Sequence variants of a nanobody against a RelE/StbE family toxin

The starting design was a 119-residue nanobody (VHH) that could not be placed reliably on its target, an addiction module toxin of the RelE/StbE family from Bacillota.

Starting design: EVQLLESGGGEVQPGGSLRLSCAASGFTVSGEILSWYRQAPGKQREWVSVIYGDDQTRYAESVKGRFTISRDNAKNTLYLQMSSLRAEDTAVYYCAKHDISGLELRTYWGQGTLVTVKP

Target: MTVRYTPEAIHDLQSLRDYIGKILGNPKAASRIAKLILDTCGQLKNHPQLGASVEAKTGHATDLRFVICEKWLAFYRVDENIISVARILDGRQDYLHILFGADRK

This is the structural model for those sequences.
Amino acid sequence: MTVRYTPEAIHDLQSLRDYIGKILGNPKAASRIAKLILDTCGQLKNHPQLGASVEAKTGHATDLRFVICEKWLAFYRVDENIISVARILDGRQDYLHILFGADRK
Amino acid sequence: EVQLLESGGGEVQPGGSLRLSCAASGFTVSGEILSWYRQAPGKQREWVSVIYGDDQTRYAESVKGRFTISRDNAKNTLYLQMSSLRAEDTAVYYCAKHDISGLELRTYWGQGTLVTVKP
């Protein structure tokens, strides 16, 4: 199986790195968290069902799963031999709105 | 230095076709994560398509079946073949290179090429 990142997930990863490294002034933590997220998502190639179901947790109709990396959530799909990381979001924000639009608040 | 230069934009009638090109320099397009984005006037930039290092492709729902992303490694160029164009496809189109190797996590942007689909 292959793990890949959508353009939105790449942007999410860049944003959290810039926030921690530049805005909070902590480049070591930014690198550590980025590596943690990448390593955790890399484990999905061997353990595609490692993450929890978003539908089971939230009731929202979706095939997304997620893994927890400290306070960040990496949302992904399993599609045949491809694991697609769709978004990487702070678990304390309204990620349902970000994932599914304004219908959910 | 990574540089991306888009070309091939222009005016076209609804239902028409265009092929956009993105000439790359400072890196080899082979094996890279490359994408097209677009920005209509007054709107946020939106993702259109991506080609991954293994040549698998994905498309935004609004362009599926009408647009095709590809690359030519010999010419070091990314393409977007657009067909069945609609007025809502009017935008400045940007190519992008996504670098997630190591921990740099950087996206490089071209300057854009304008596509106008006449009403």

All structures, and the effect of every edit, were inferred from computer predictions rather than measured. Residues are numbered sequentially along each chain, not by an antibody scheme. Each candidate was made from the incumbent, the best binder up to that point.

The first candidate combined Y52I/Q56G in the CDR2 loop with L105S/R106G in CDR3, none of which had assignable contacts. It was expected to fall short of the incumbent in binding. Its placement was also uncertain, so no contact explained the decline.

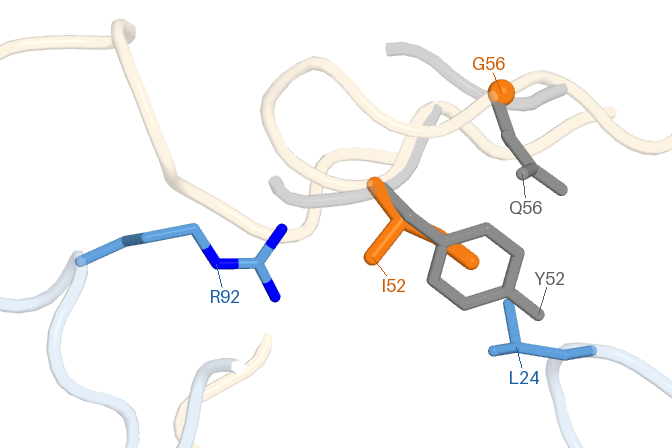
Y52I/Q56G near target L24 and R92, with the old binder laid onto the new pose, old side chains gray, new ones orange and target residues blue. The close-ups each come from a single predicted structure, whose polar contacts are dashed; the text follows the consensus of the predictions, so the two can differ.

Y52L/I100V/L103Y/L105I changed one CDR2 and three CDR3 residues of the same unplaced design. Benchmarked against the incumbent, it ranked lower for predicted binding. Again no dependable pose emerged, and the starting design was kept.

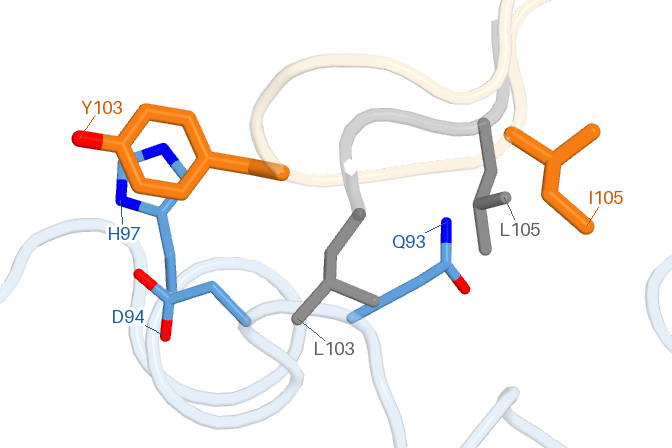
L103Y/L105I near target Q93, D94 and H97, with the old binder laid onto the new pose.

R58Y/L103Y/L105H/R106K removed a positive charge from CDR2 and altered three CDR3 side chains, all without known partners. The predicted effect on binding was strongly positive, and this candidate became the incumbent. It had a defined pose, with Y58 grazing R4 on a target strand. H105 packed against the helical target residues L13, R17 and L38, Y103 made a backbone hydrogen bond to target R17, and K106 brushed target I10 and Q14. Removing an arginine beside target R4 may have relieved charge repulsion, although no single edit could be credited.

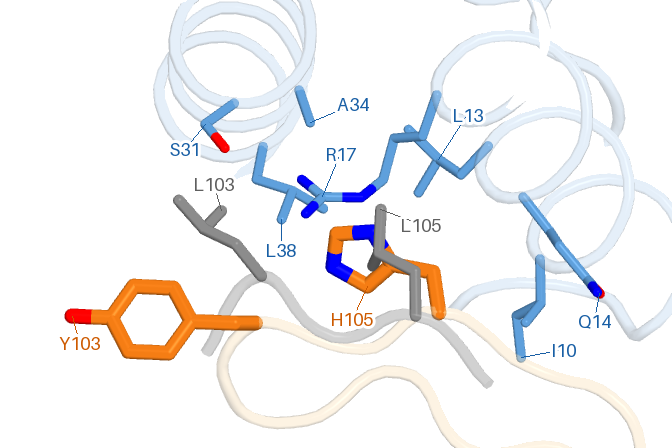
L103Y/L105H among target L13, Q14, R17 and L38.

Q56S/D99L replaced a CDR2 glutamine that lightly touched target R4 and I82, and a CDR3 aspartate at the edge of target I10. The candidate was expected to surpass the incumbent in binding, and both edits were carried forward. S56 hydrogen-bonded to target R4, while L99 still only grazed I10. Framework Y37 gained packing against target P7, and Y103 traded its bond to target R17 for packing against K35 and L38. The serine's short hydrogen-bonding side chain, the loss of a charge near nonpolar I10, or both may have helped.

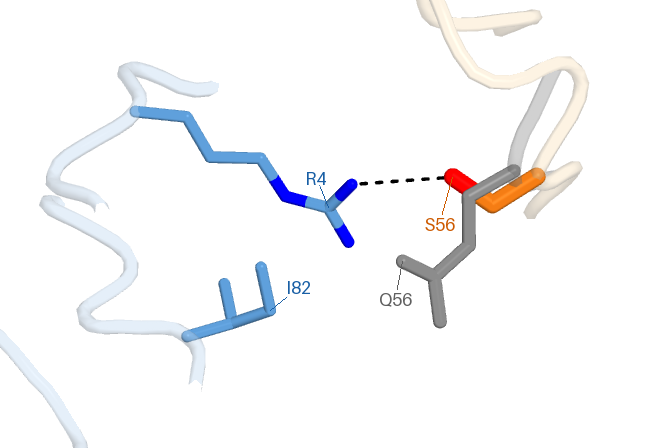
Q56S beside target R4 and I82.

Y58R/Y103G/H105L altered three engaged residues. Y58 had packed against and hydrogen-bonded to target R4. Y103 had rested on target K35, L38 and D39, with a hydrogen bond to D39, and H105 on target L13, Q14 and R17. The candidate ranked far below the incumbent for predicted binding. In a shifted pose, R58 lay against target P7 and formed a salt bridge with E8, G103 skimmed the target helix around K35, and L105 packed against target L13 and Q14 with a backbone hydrogen bond to R17. Binder Y37 and H98 lost their packing on target P7, and Y37 its hydrogen bond to E8. Arginine was plausibly a poor partner for target R4.

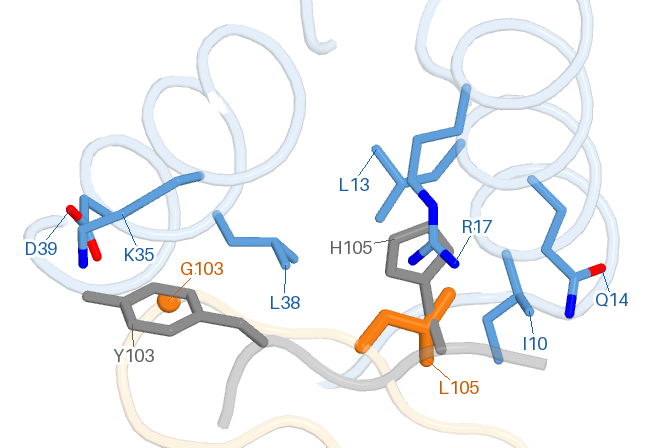
Y103G/H105L with target L13, Q14, R17, K35, L38 and D39.

Y58R/H105L replaced the tyrosine on target R4 and the histidine on target L13, Q14 and R17, leaving Y103 intact. The computed effect on binding was strongly negative, and the binder could no longer be placed. A large loss therefore did not require Y103G.

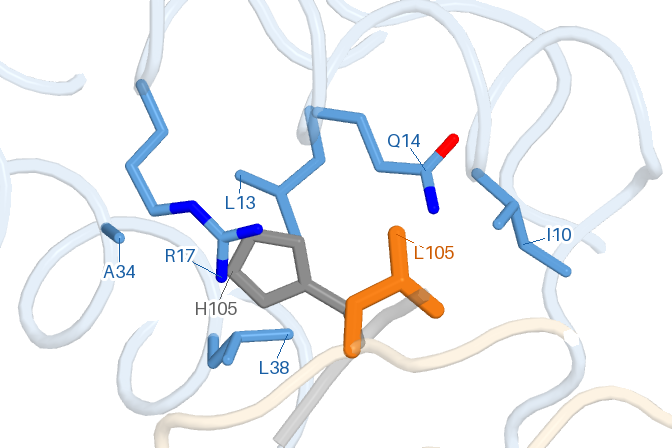
H105L among target I10, L13, Q14 and R17.

In D54Y/S56E/Y103D/H105I, the outgoing D54 had grazed target R4 and S56 had hydrogen-bonded to it, while Y103 and H105 had covered the target helices. The candidate was predicted to bind less well than the incumbent. E56 formed a salt bridge with target R4, but Y54 found no stable partner. D103 made only a backbone hydrogen bond to target R17, and I105 packed against L13 and Q14. The new salt bridge apparently was not enough to make the combination favorable.

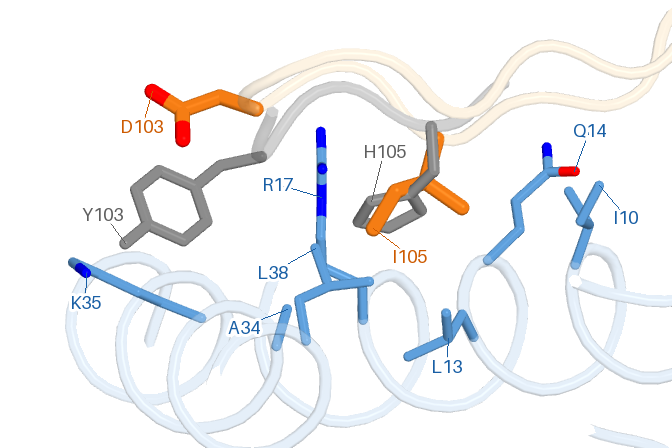
Y103D/H105I with target L13, Q14, R17, K35 and L38.

G53D/Y58R/H105L changed a CDR2 glycine with no lasting contact, along with the residues on target R4 and the L13 helix. It ranked far lower than the incumbent for modelled binding. The pose moved, again breaking the contacts of binder Y37 and H98 around target P7. D53 had no partner, and R58 only brushed target T6, P7 and E8. L105 packed against target I10, L13 and Q14 and made a backbone hydrogen bond to R17, which left position 58 as the likelier source of the loss.

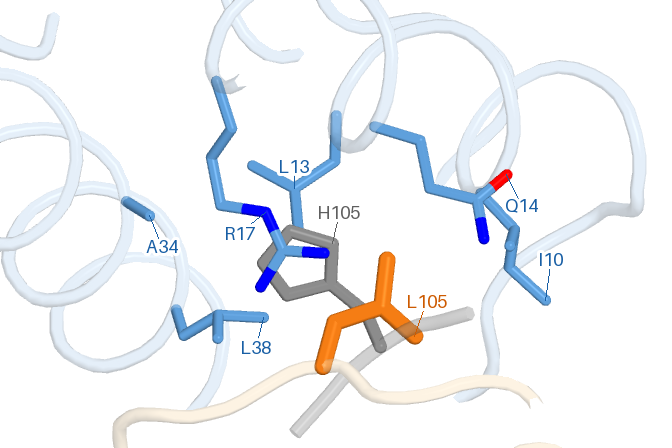
H105L with target I10, L13, Q14, R17 and L38.

Y58R/Y103G/K106R removed the tyrosines on target R4 and the K35 helix, and replaced a lysine that grazed target I10 and Q14. The predicted effect on binding was strongly negative. No reliable pose remained, so keeping H105 was not sufficient to hold the interface.

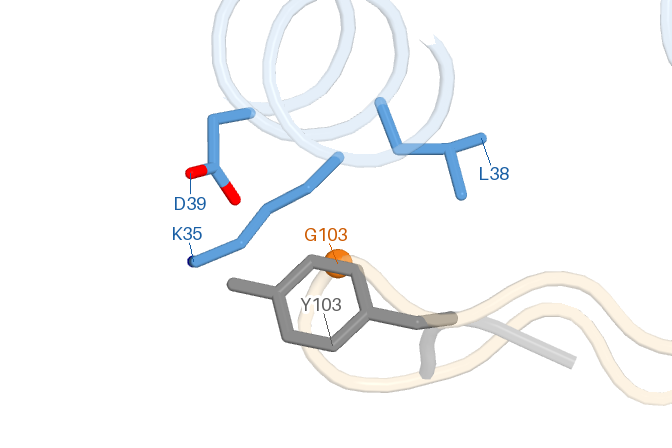
Y103G beside target K35, L38 and D39.

In Y52L/I100F/Y103S/E104S, the outgoing Y52 had packed against target R4 and hydrogen-bonded to the backbone of target Y5. I100 had packed against target Y5 and I10, Y103 had lain on the K35 helix, and E104 had no steady partner. The candidate was expected to fall far short of the incumbent in binding, and its contacts could not be assigned. Leucine lacks tyrosine's ring and hydroxyl, a possible cause, though the bulkier F100 could also have contributed.

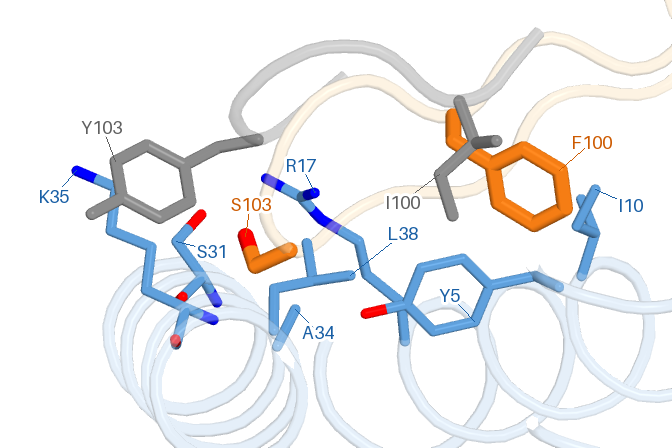
I100F/Y103S laid onto the earlier pose, near target Y5, I10, K35 and L38.

Y52L/Y58H/H105L replaced both tyrosines on target R4 and the histidine on the L13 helix. Against the incumbent, it ranked far lower for predicted binding. It had no trustworthy placement, perhaps because leucine and the smaller histidine ring could not reproduce the packing and hydrogen bonds along the target strand.

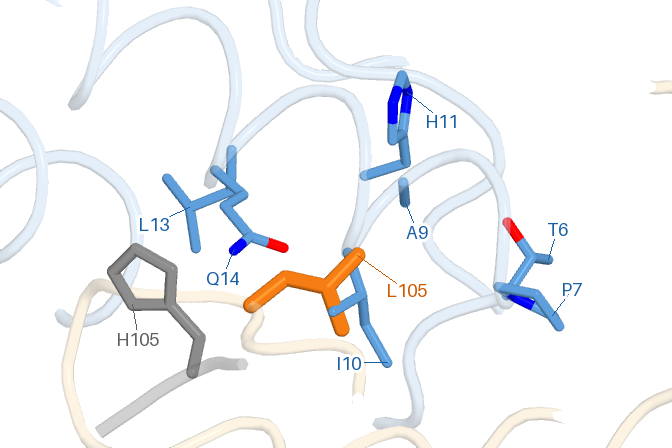
H105L laid onto the earlier pose, near target P7, I10, L13 and Q14.

Y52L/I100L/H105L put leucine at positions that had contacted target R4 and Y5, Y5 and I10, and the L13 helix, respectively. The modelled effect on binding was strongly negative, and the pose was unresolved. Y58 was still present, suggesting that it could not anchor the binder alone.

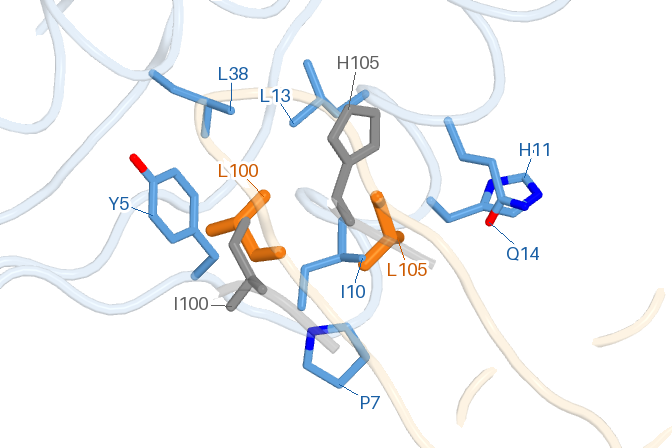
I100L/H105L laid onto the earlier pose, near target Y5, I10, L13 and L38.

Y52L/Y103G/H105L/K106R changed the tyrosine on target R4 and Y5 together with three residues facing the target helices. The candidate was expected to bind far less well than the incumbent. It could not be placed despite retaining I100, which added to the suspicion on Y52L.

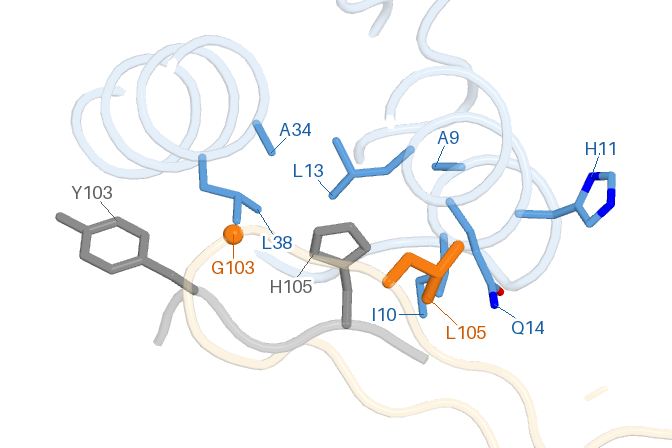
Y103G/H105L laid onto the earlier pose, near target I10, L13, A34 and L38.

Y58R/Y103G replaced only the tyrosines hydrogen-bonded to target R4 and D39. It ranked far below the incumbent for computed binding and gave no dependable pose. Every candidate carrying Y58R had fared much worse whatever accompanied it, consistent with a positive charge being unwelcome near target R4.

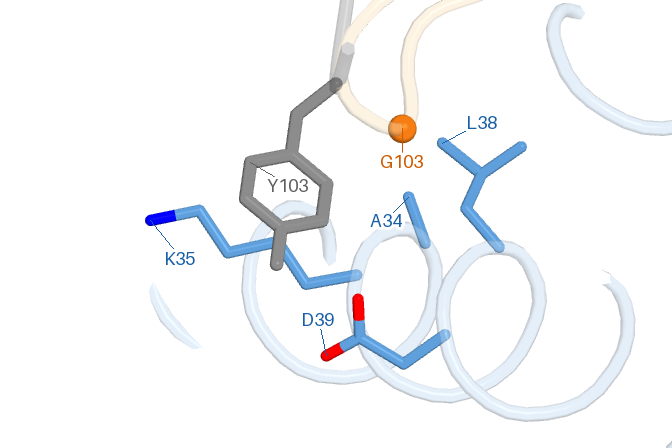
Y103G laid onto the earlier pose, near target A34, K35, L38 and D39.

G53D/Y103G/H105L changed the unengaged CDR2 glycine, the tyrosine on target K35, L38 and D39, and the histidine on target L13, Q14 and R17. The predicted effect on binding was positive, and this candidate became the incumbent. D53 made no steady contact, and G103 only skimmed target A34, K35, L38 and D39. L105 packed against target I10, L13 and Q14, a largely nonpolar patch suited to leucine, and made a backbone hydrogen bond to R17. The pose shifted, and binder Y37 and H98 lost their contacts around target P7, so those appeared dispensable. The contacts did not clearly explain the gain. However, the much poorer Y58R/Y103G/H105L differed only at positions 53 and 58, again pointing to CDR2.

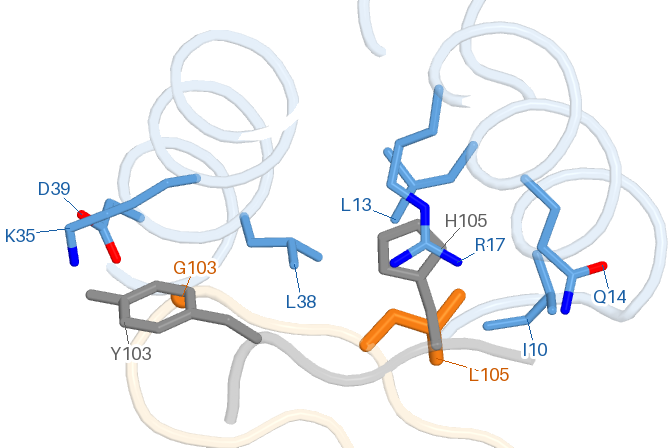
Y103G/H105L with target I10, L13, Q14, R17, K35 and L38.

Y52L/G103D replaced the tyrosine on target R4 and Y5 and the glycine skimming the K35 helix. The candidate was expected to fall far short of the new incumbent in binding, and it had no reliable placement. The result matched the other losses involving Y52L, although an aspartate near target D39 may also have been unfavorable.

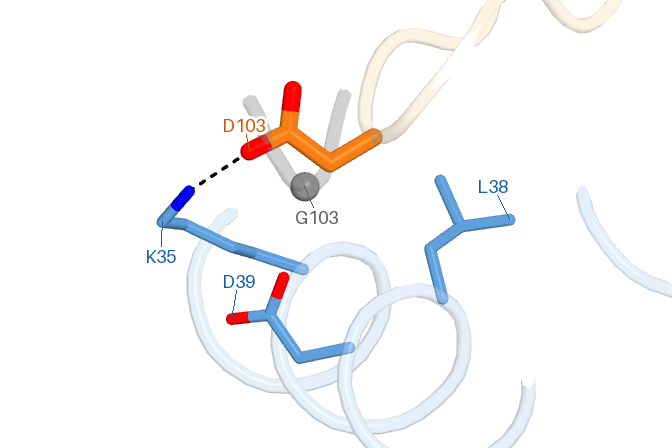
G103D beside target K35, L38 and D39.

The best design overall carried G53D/Q56S/R58Y/D99L/L103G/R106K relative to the start, with position 105 back at leucine. It ranked far above the starting design for predicted binding, and its interface was modelled with moderate confidence.

Final design: EVQLLESGGGEVQPGGSLRLSCAASGFTVSGEILSWYRQAPGKQREWVSVIYDDDSTYYAESVKGRFTISRDNAKNTLYLQMSSLRAEDTAVYYCAKHLISGGELKTYWGQGTLVTVKP

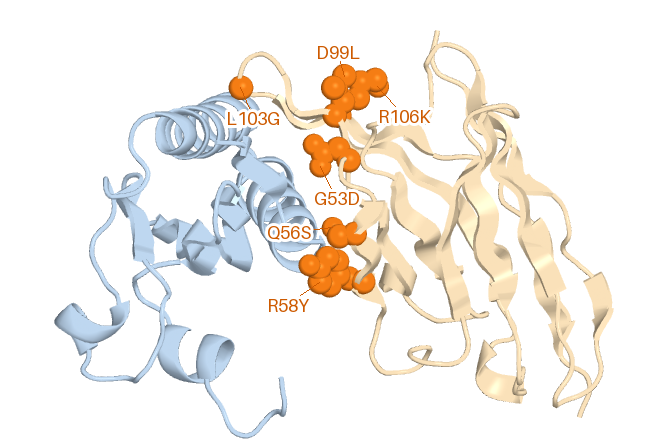
The whole final complex, with the target pale blue, the binder pale orange and side chains that differ from the start as orange spheres.

The predictions favored a binder whose CDR2 surrounded target R4 with aromatic, polar and acidic side chains. Y52 packed against that arginine and hydrogen-bonded to the target Y5 backbone, D54 supplied a salt bridge, and S56 a hydrogen bond. Tyrosine was also favored at position 58, although it was not among the main final contacts.

The rest of the favored interface was largely nonpolar. Binder W47 and V50 covered target P7, H98 met target I10, and I100 lay on target Y5 and L38. L105 fitted against target I10, L13 and Q14, while T107 hydrogen-bonded to Q14. Positions 103 and 105 accepted either tyrosine with histidine or, alongside D53, glycine with leucine. The changes most consistently disfavored were arginine at position 58 and an aliphatic residue in place of Y52, though neither was tested alone.